Side-chain swaps in a nanobody against a nucleotidyl transferase domain

The target is a polymerase nucleotidyl transferase domain-containing protein.

Target sequence: MTEHYSKTIDEIVRRITEKISPLKVILFGSYAYGSPTKDSDIDLLVIKESSLPRHHRAKEVRRILRGMKVAVDIIVYTPEEIKKWEGVDTAFITGVLKKGKILYG

Starting nanobody, numbered sequentially along the chain: QVQLVESGGGLVQSGDSLRLSCTASGRLSSFKYLGWYRQAPGKRRELVADIYGKSFTNYADSVKGRFTISRDNTKDTVYLQMNSLKPEDTAVYYCNAFDPQLFEHYWGKGTQVTVSS

Predicted starting complex, target first:
Amino acid sequence: MTEHYSKTIDEIVRRITEKISPLKVILFGSYAYGSPTKDSDIDLLVIKESSLPRHHRAKEVRRILRGMKVAVDIIVYTPEEIKKWEGVDTAFITGVLKKGKILYG
Amino acid sequence: QVQLVESGGGLVQSGDSLRLSCTASGRLSSFKYLGWYRQAPGKRRELVADIYGKSFTNYADSVKGRFTISRDNTKDTVYLQMNSLKPEDTAVYYCNAFDPQLFEHYWGKGTQVTVSS
Repeated sequence: MTEHYSKTIDEIVRRITEKISPLKVILFGSYAYGSPTKDSDIDLLVIKESSLPRHHRAKEVRRILRGMKVAVDIIVYTPEEIKKWEGVDTAFITGVLKKGKILYG
Repeated sequence: QVQLVESGGGLVQSGDSLRLSCTASGRLSSFKYLGWYRQAPGKRRELVADIYGKSFTNYADSVKGRFTISRDNTKDTVYLQMNSLKPEDTAVYYCNAFDPQLFEHYWGKGTQVTVSS
């Protein structure tokens, strides 16, 4: 049996995919790894093309999710950055790509 | 920029425990990703343990069950509790903080841990 996602996560994915056409959306952190609390953020990696500096990219996604009654932590990387950073010795990227749950793409 | 300073290394006997500390010069709470890496002579730097957020931990297979990573944001410190130390744990241990928005790593200078038989 696959793990069930909340209605809220489904709505978040629907809004993101309809508005910004990402290549992939990956859930990571406590909601993906099975230990969320009431105070846990929903952690998302969004893979999409972007000409913005990395630290500015999440603003558009946060705007799309305005009004949701849950905290969402959003990181946006381009496909080129993912390809460039694969195999770099960092646990974050390796962990998200290996252990995260693909929600779209 | 953040500066990381490790402490707590030293020479111990097989079976002993050590606790490593890593103190940040800025607010550690701004980093969701923190980790400990190690490098033995002639080997590549390898992940020992990391923590994402408050409690999301991951461990190298070689240390699982013996080592525990934790963080204390009020002290701007991340810890590595190392129990049941083995000679194979001998290495320089490095603290790491990672900013995924900027994709930037911050490393300490390292602290030596030597485990004699």

Every structure and binding effect described here is a computer prediction, not a measurement.

Trial 1 makes the swap K54S in CDR2, and predicted binding is essentially unchanged. Neither lysine nor serine keeps a lasting contact with the target, so removing the charge and shortening the side chain apparently matters little. The starting design remains the current lead.

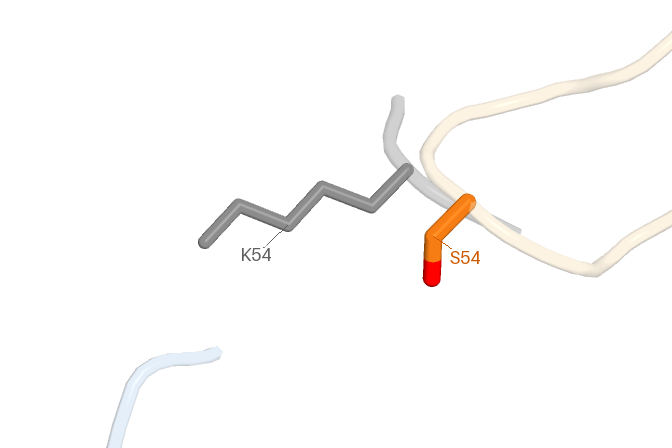
K54S, with no target residue near enough to draw; close-ups show old side chains in gray, new ones in orange and target residues in blue. Only one of the repeated predictions is pictured each time, with dashes for its possible hydrogen bonds; the text goes by what most predictions agree on, which may be fewer bonds.

Trial 2 combines P100I/F103M in CDR3, and predicted affinity increases. Like the proline, Ile100 rests against the target's Ile75 and Phe92 and hydrogen bonds through its backbone to Tyr77. Met103 keeps the phenylalanine's contacts with target Arg54, Tyr77 and Trp85, while exchanging Ile93 for Glu81. The binder's Gln101 also settles against target Ile75. A branched aliphatic residue and a flexible methionine may fit this largely nonpolar surface better than rigid rings, though the trial cannot divide the credit. Both swaps are carried forward.

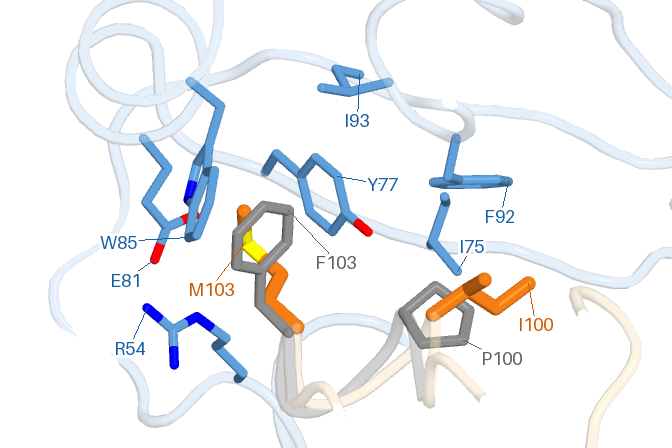
P100I/F103M among target Arg54, Ile75, Tyr77, Glu81, Trp85, Phe92 and Ile93.

In trial 3, Y33E/F56Y ranks far lower. In the current lead, the binder's Tyr33 in CDR1 covers target Ala91 and Phe92 and hydrogen bonds to the Phe92 backbone, while Phe56 in CDR2 meets Ser30 and the target's own Tyr33. The variant cannot be placed reliably on the target, so its contacts are unknown. A charge beside a nonpolar patch is a plausible problem, but either swap could be responsible.

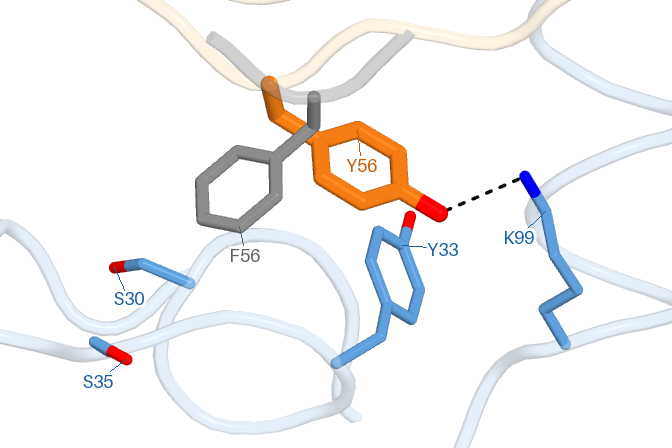
F56Y near target Ser30, Tyr33, Ser35 and Lys99.

Trial 4 tests Y33D alone, and predicted binding is weaker. Aspartate still touches target Phe92, but loses Ala91 and the backbone hydrogen bond. A short, charged side chain probably cannot cover the surface that tyrosine does.

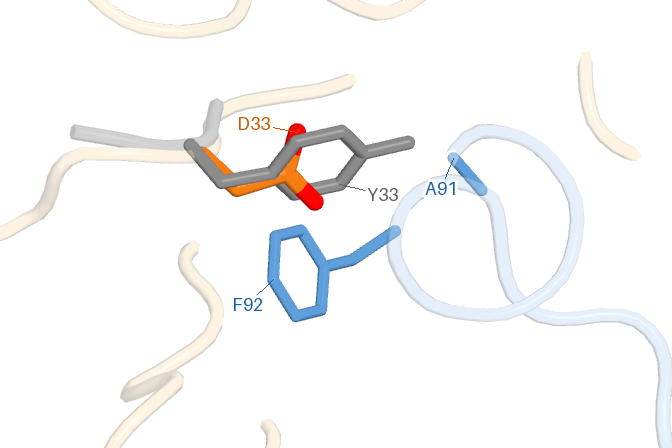
Y33D beside target Ala91 and Phe92.

Trial 5 introduces Y52R in CDR2, which is predicted to destabilize the complex greatly. The binder's Tyr52 lies against target Phe28, Gly29, Asp43 and Phe92, and hydrogen bonds to Asp43. Arginine might seem a natural partner for that aspartate, yet no dependable binding arrangement emerges. The site may need a ring against its phenylalanines more than a complementary charge.

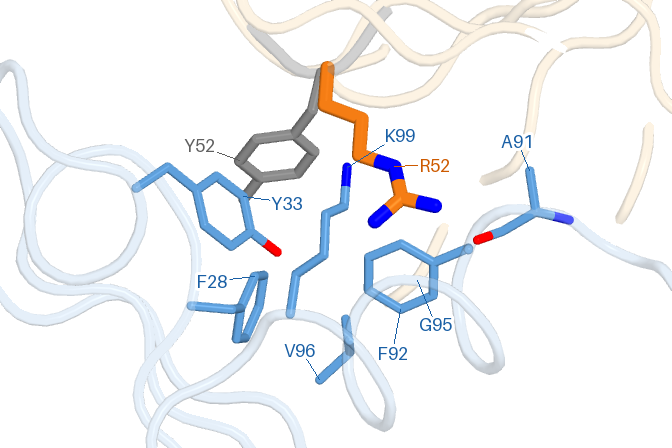
Y52R laid onto the earlier design's pose, with target Phe28, Tyr33, Ala91, Phe92, Gly95, Val96 and Lys99.

With H105Q in CDR3, trial 6 makes predicted binding much stronger. Histidine only grazes target Thr90, whereas glutamine lies against Trp85 and Ala91. The nanobody repositions, bringing its framework Tyr37 and Arg45 onto target Thr90 and its Phe56 onto Gly29. Meanwhile, binder Tyr52 leaves Gly29, and binder Lys32 gives up salt bridges to target Asp41 and Asp43. The flexible, neutral glutamine seems to allow a closer fit around the target's Thr90 loop, outweighing those losses. This variant becomes the current lead.

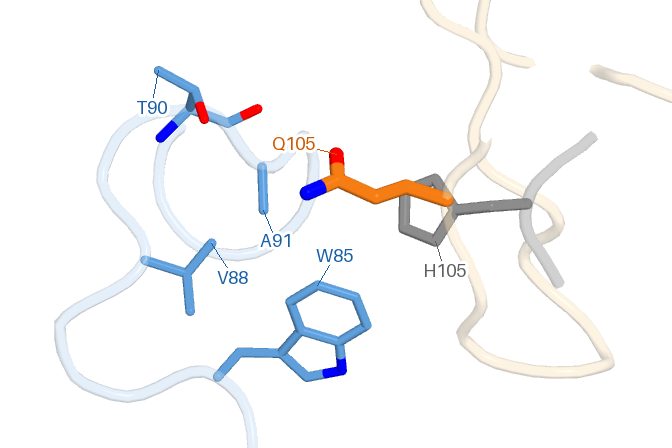
H105Q with target Trp85, Val88, Thr90 and Ala91.

Trial 7 restores an original residue with M103F, and predicted affinity decreases sharply. Phenylalanine keeps methionine's contacts with target Arg54, Tyr77 and Glu81 and adds Trp85. However, the nearby binder Gln101 loses its hydrogen bonds to target Arg54 and His55, along with its packing against His55. New polar contacts, including Gln101 to the target's Ile74 backbone and binder Lys32 to Asp41, do not compensate. The rigid ring may unsettle this stretch of CDR3. In this background, methionine is favored in its own right.

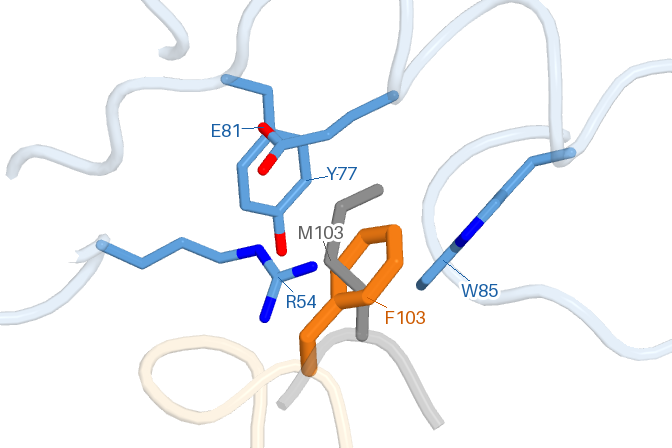
M103F among target Arg54, Tyr77, Glu81 and Trp85.

Trial 8, Y52N, is far inferior by the score. In the current lead, Tyr52 contacts target Phe28, Asp43 and Phe92 and hydrogen bonds to Asp73. Asparagine merely brushes Asp43. The binder's Tyr33 reaches target Phe28 and its Lys32 regains Asp43, but the small amide probably leaves too much of the site unfilled.

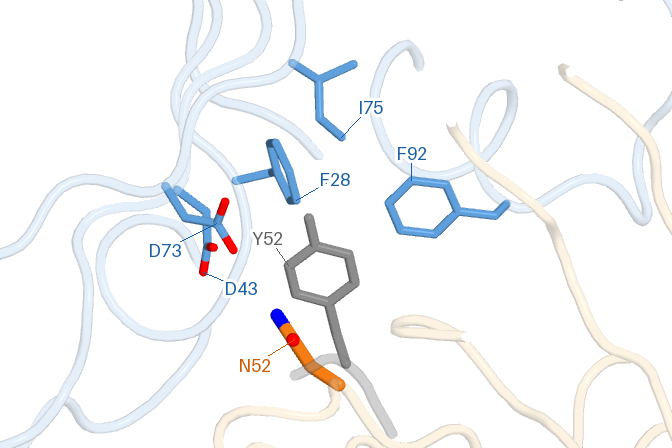
Y52N with target Phe28, Asp43, Asp73, Ile75 and Phe92.

Trial 9 pairs Y52N/F56Y and also ranks far below the current lead. Asn52 makes only glancing contact with target Phe28, Gly29 and Asp43. Tyr56 keeps the phenylalanine's contacts with target Gly29, Ser30 and Tyr33 and extends to Gly34, while binder Gln105 loses target Ala91. Since Y52N alone causes a large drop, this shows only that Tyr56 does not rescue it.

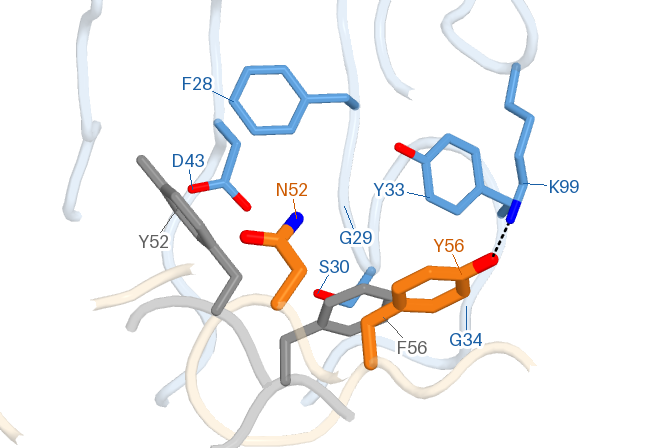
Y52N/F56Y with target Phe28, Gly29, Ser30, Tyr33, Gly34, Asp43 and Lys99.

Trial 10 makes the swap F56A, which is predicted to stabilize the complex. Alanine stays against target Gly29 and Ser30 but no longer reaches the target's Tyr33, which binder Asn58 now contacts. In CDR3, Met103 gains target Trp85, and Gln105 forms a hydrogen bond to the Thr90 backbone. Removing the ring may let the rest of the binder seat more closely. Ala56 joins the current lead.

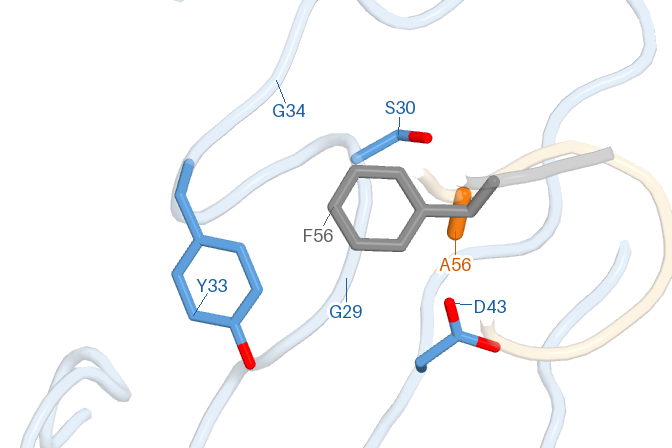
F56A near target Gly29, Ser30, Tyr33, Gly34 and Asp43.

In trial 11, F98W in CDR3 makes predicted binding much weaker. Phe98 contacts target Trp85 and Phe92. Tryptophan keeps these, adds Ala91 and Ile93, and hydrogen bonds to Tyr77. Yet binder Gln105 loses Ala91 and its hydrogen bond to the Thr90 backbone, which bonds to binder Tyr37 instead. The larger ring may crowd Gln105, so a residue can gain contacts while the interface as a whole suffers.

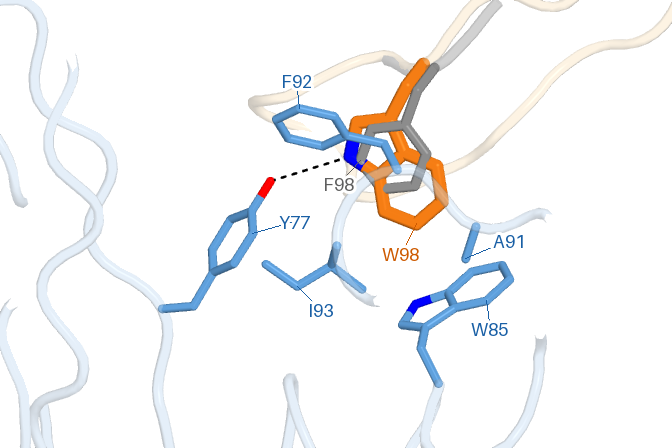
F98W among target Tyr77, Trp85, Ala91, Phe92 and Ile93.

Trial 12 applies Y52N to the lead that now carries Ala56, and predicted affinity again falls steeply. Tyrosine here contacts target Phe28, Asp43, Ile75 and Phe92, while asparagine only skims Phe28, Gly29 and Asp43. Binder Gln105 also loses its bond to target Thr90. The preference for a ring at position 52 seems to hold whether position 56 is large or small.

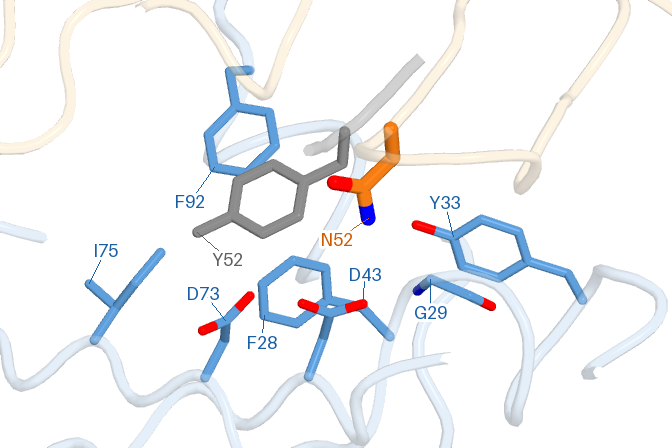
Y52N with target Phe28, Gly29, Tyr33, Asp43, Asp73, Ile75 and Phe92.

Trial 13, Y52F/F98L, ranks lower. Phe52 retains target Phe28, Asp43 and Phe92, trading Ile75 for Gly29. Leu98 keeps target Phe92 but loses Trp85. The binder sits differently: its Lys32 recovers salt bridges to Asp41 and Asp43, while its Arg45, Asn58 and Gln101 lose contacts with target Thr90, Tyr33 and Arg54, respectively. The loss is milder than with Asn52, consistent with the ring's value, but cannot be assigned to either swap.

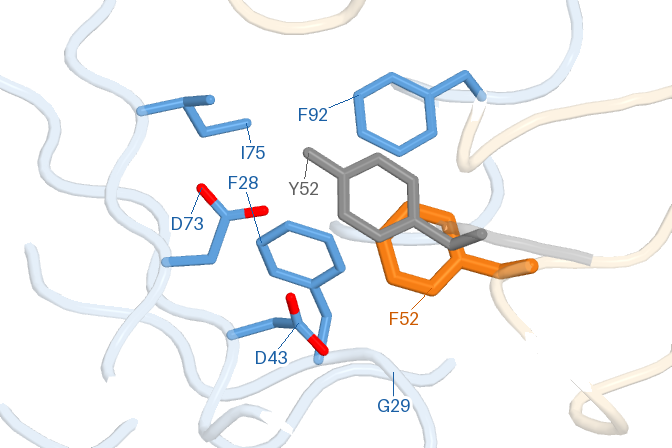
Y52F with target Phe28, Gly29, Asp43, Asp73, Ile75 and Phe92.

Trial 14 combines I100Y/Q105M, and predicted binding is far weaker. Tyr100 preserves the contact with target Ile75 and the backbone bond to Tyr77, but loses Phe92. Met105 keeps target Trp85 but loses Ala91 and, lacking glutamine's amide, makes no bond to the Thr90 backbone. Poorer fit at position 100, lost polarity at 105, or both could explain the drop.

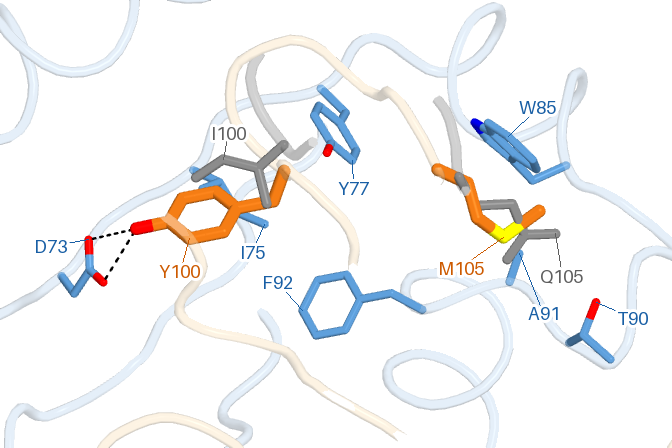
I100Y/Q105M with target Asp73, Ile75, Tyr77, Trp85, Thr90, Ala91 and Phe92.

In trial 15, Y33L/Q105N is predicted to destabilize the complex severely. Leu33 touches target Phe92 as tyrosine does. Asn105, a carbon shorter than glutamine, keeps no lasting hold on target Trp85, Thr90 or Ala91. The nanobody moves, and its Arg45, Asn58 and Phe98 lose target Thr90, Tyr33 and Trp85, respectively. Reach may matter at position 105, although Leu33 could also contribute.

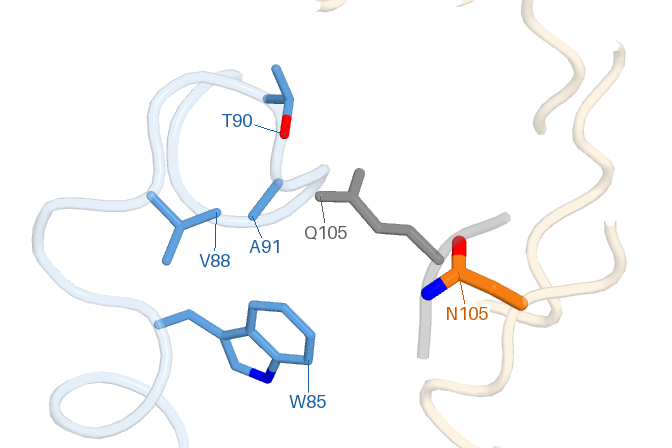
Q105N near target Trp85, Val88, Thr90 and Ala91.

Trial 16 removes only a hydroxyl with Y33F, and predicted affinity decreases greatly. Both rings contact target Phe92, and Tyr33 shows no hydrogen bond to the target in the current lead, so the local contacts do not explain the result. Farther away, binder Arg45 and Gln105 lose interactions with target Thr90 and Met103 loses Trp85, while binder Tyr52 gains a bond to Asp73. The hydroxyl may help position the binder indirectly.

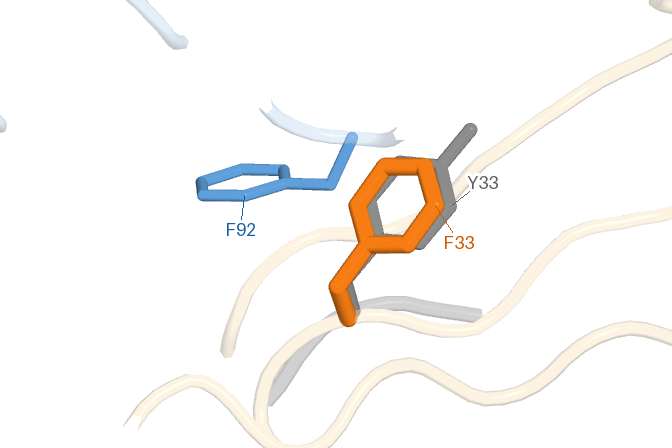
Y33F beside target Phe92.

Trial 17, Y52R/L102A, is far inferior by the score. Arg52 contacts target Phe28 and Phe92 and hydrogen bonds to the target's Tyr33, but loses Ile75 and even the acidic Asp43. In CDR3, Ala102 preserves leucine's backbone bond to target Arg54. Binder Arg45 and Gln105 lose interactions with target Thr90, and Ala56 leaves Gly29. Arginine is the likelier cause, given trial 5, but L102A is never tested alone.

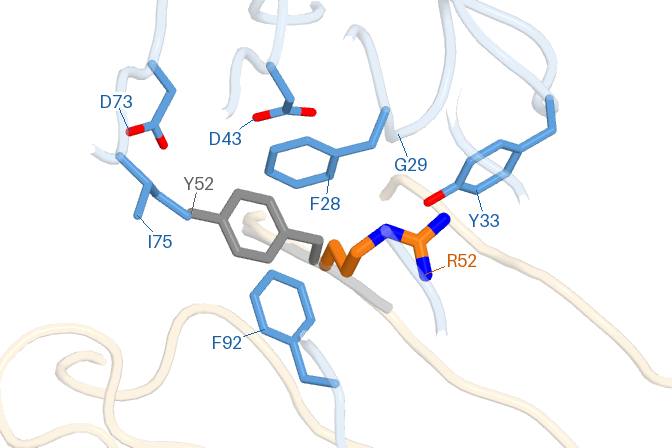
Y52R with target Phe28, Gly29, Tyr33, Asp43, Asp73, Ile75 and Phe92.

The best design overall comes from trial 10 and carries F56A/P100I/F103M/H105Q. It ranks far above the starting nanobody, and its interface is predicted with confidence.

Final sequence: QVQLVESGGGLVQSGDSLRLSCTASGRLSSFKYLGWYRQAPGKRRELVADIYGKSATNYADSVKGRFTISRDNTKDTVYLQMNSLKPEDTAVYYCNAFDIQLMEQYWGKGTQVTVSS

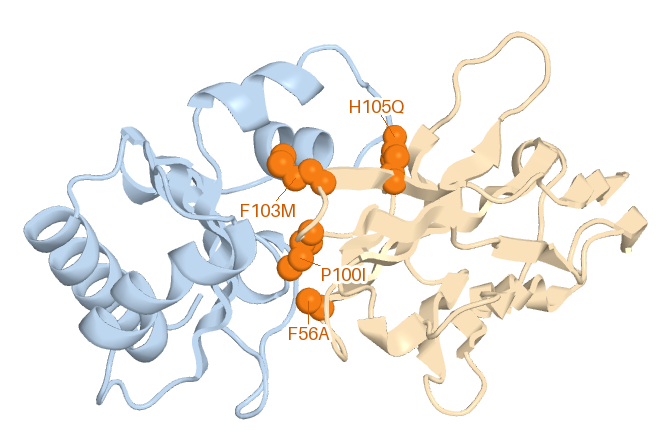
The final complex, with the target in pale blue, the binder in pale orange and side chains that differ from the start as orange spheres.

The predictions favor a binder that surrounds the target's Phe92 with nonpolar surface, supplied here by Tyr33, Tyr52, Phe98 and Ile100. Tyrosine is preferred at binder positions 33 and 52, and phenylalanine over tryptophan at 98. Flexible Met103 suits the target's Arg54, Tyr77, Glu81 and Trp85, while the neighboring Gln101 and Leu102 hydrogen bond to Arg54 through their backbones. Position 105 appears to need a long, neutral, polar side chain that reaches target Trp85, Ala91 and the Thr90 backbone, with framework Tyr37, Arg45 and Trp107 also meeting Thr90. A small residue suits position 56 beside target Gly29 and Ser30, and position 54 accepts lysine or serine.

The predictions disfavor acidic residues or phenylalanine at binder position 33, arginine or asparagine at 52, and bulkier rings at 98 or 103. Binder Lys32 keeps a salt bridge to target Asp73, but regaining those to Asp41 or Asp43 never rescues a variant. Extra contacts appear not to pay when they disturb the fit of CDR3 against the target's Arg54 and His55 or its Thr90 loop.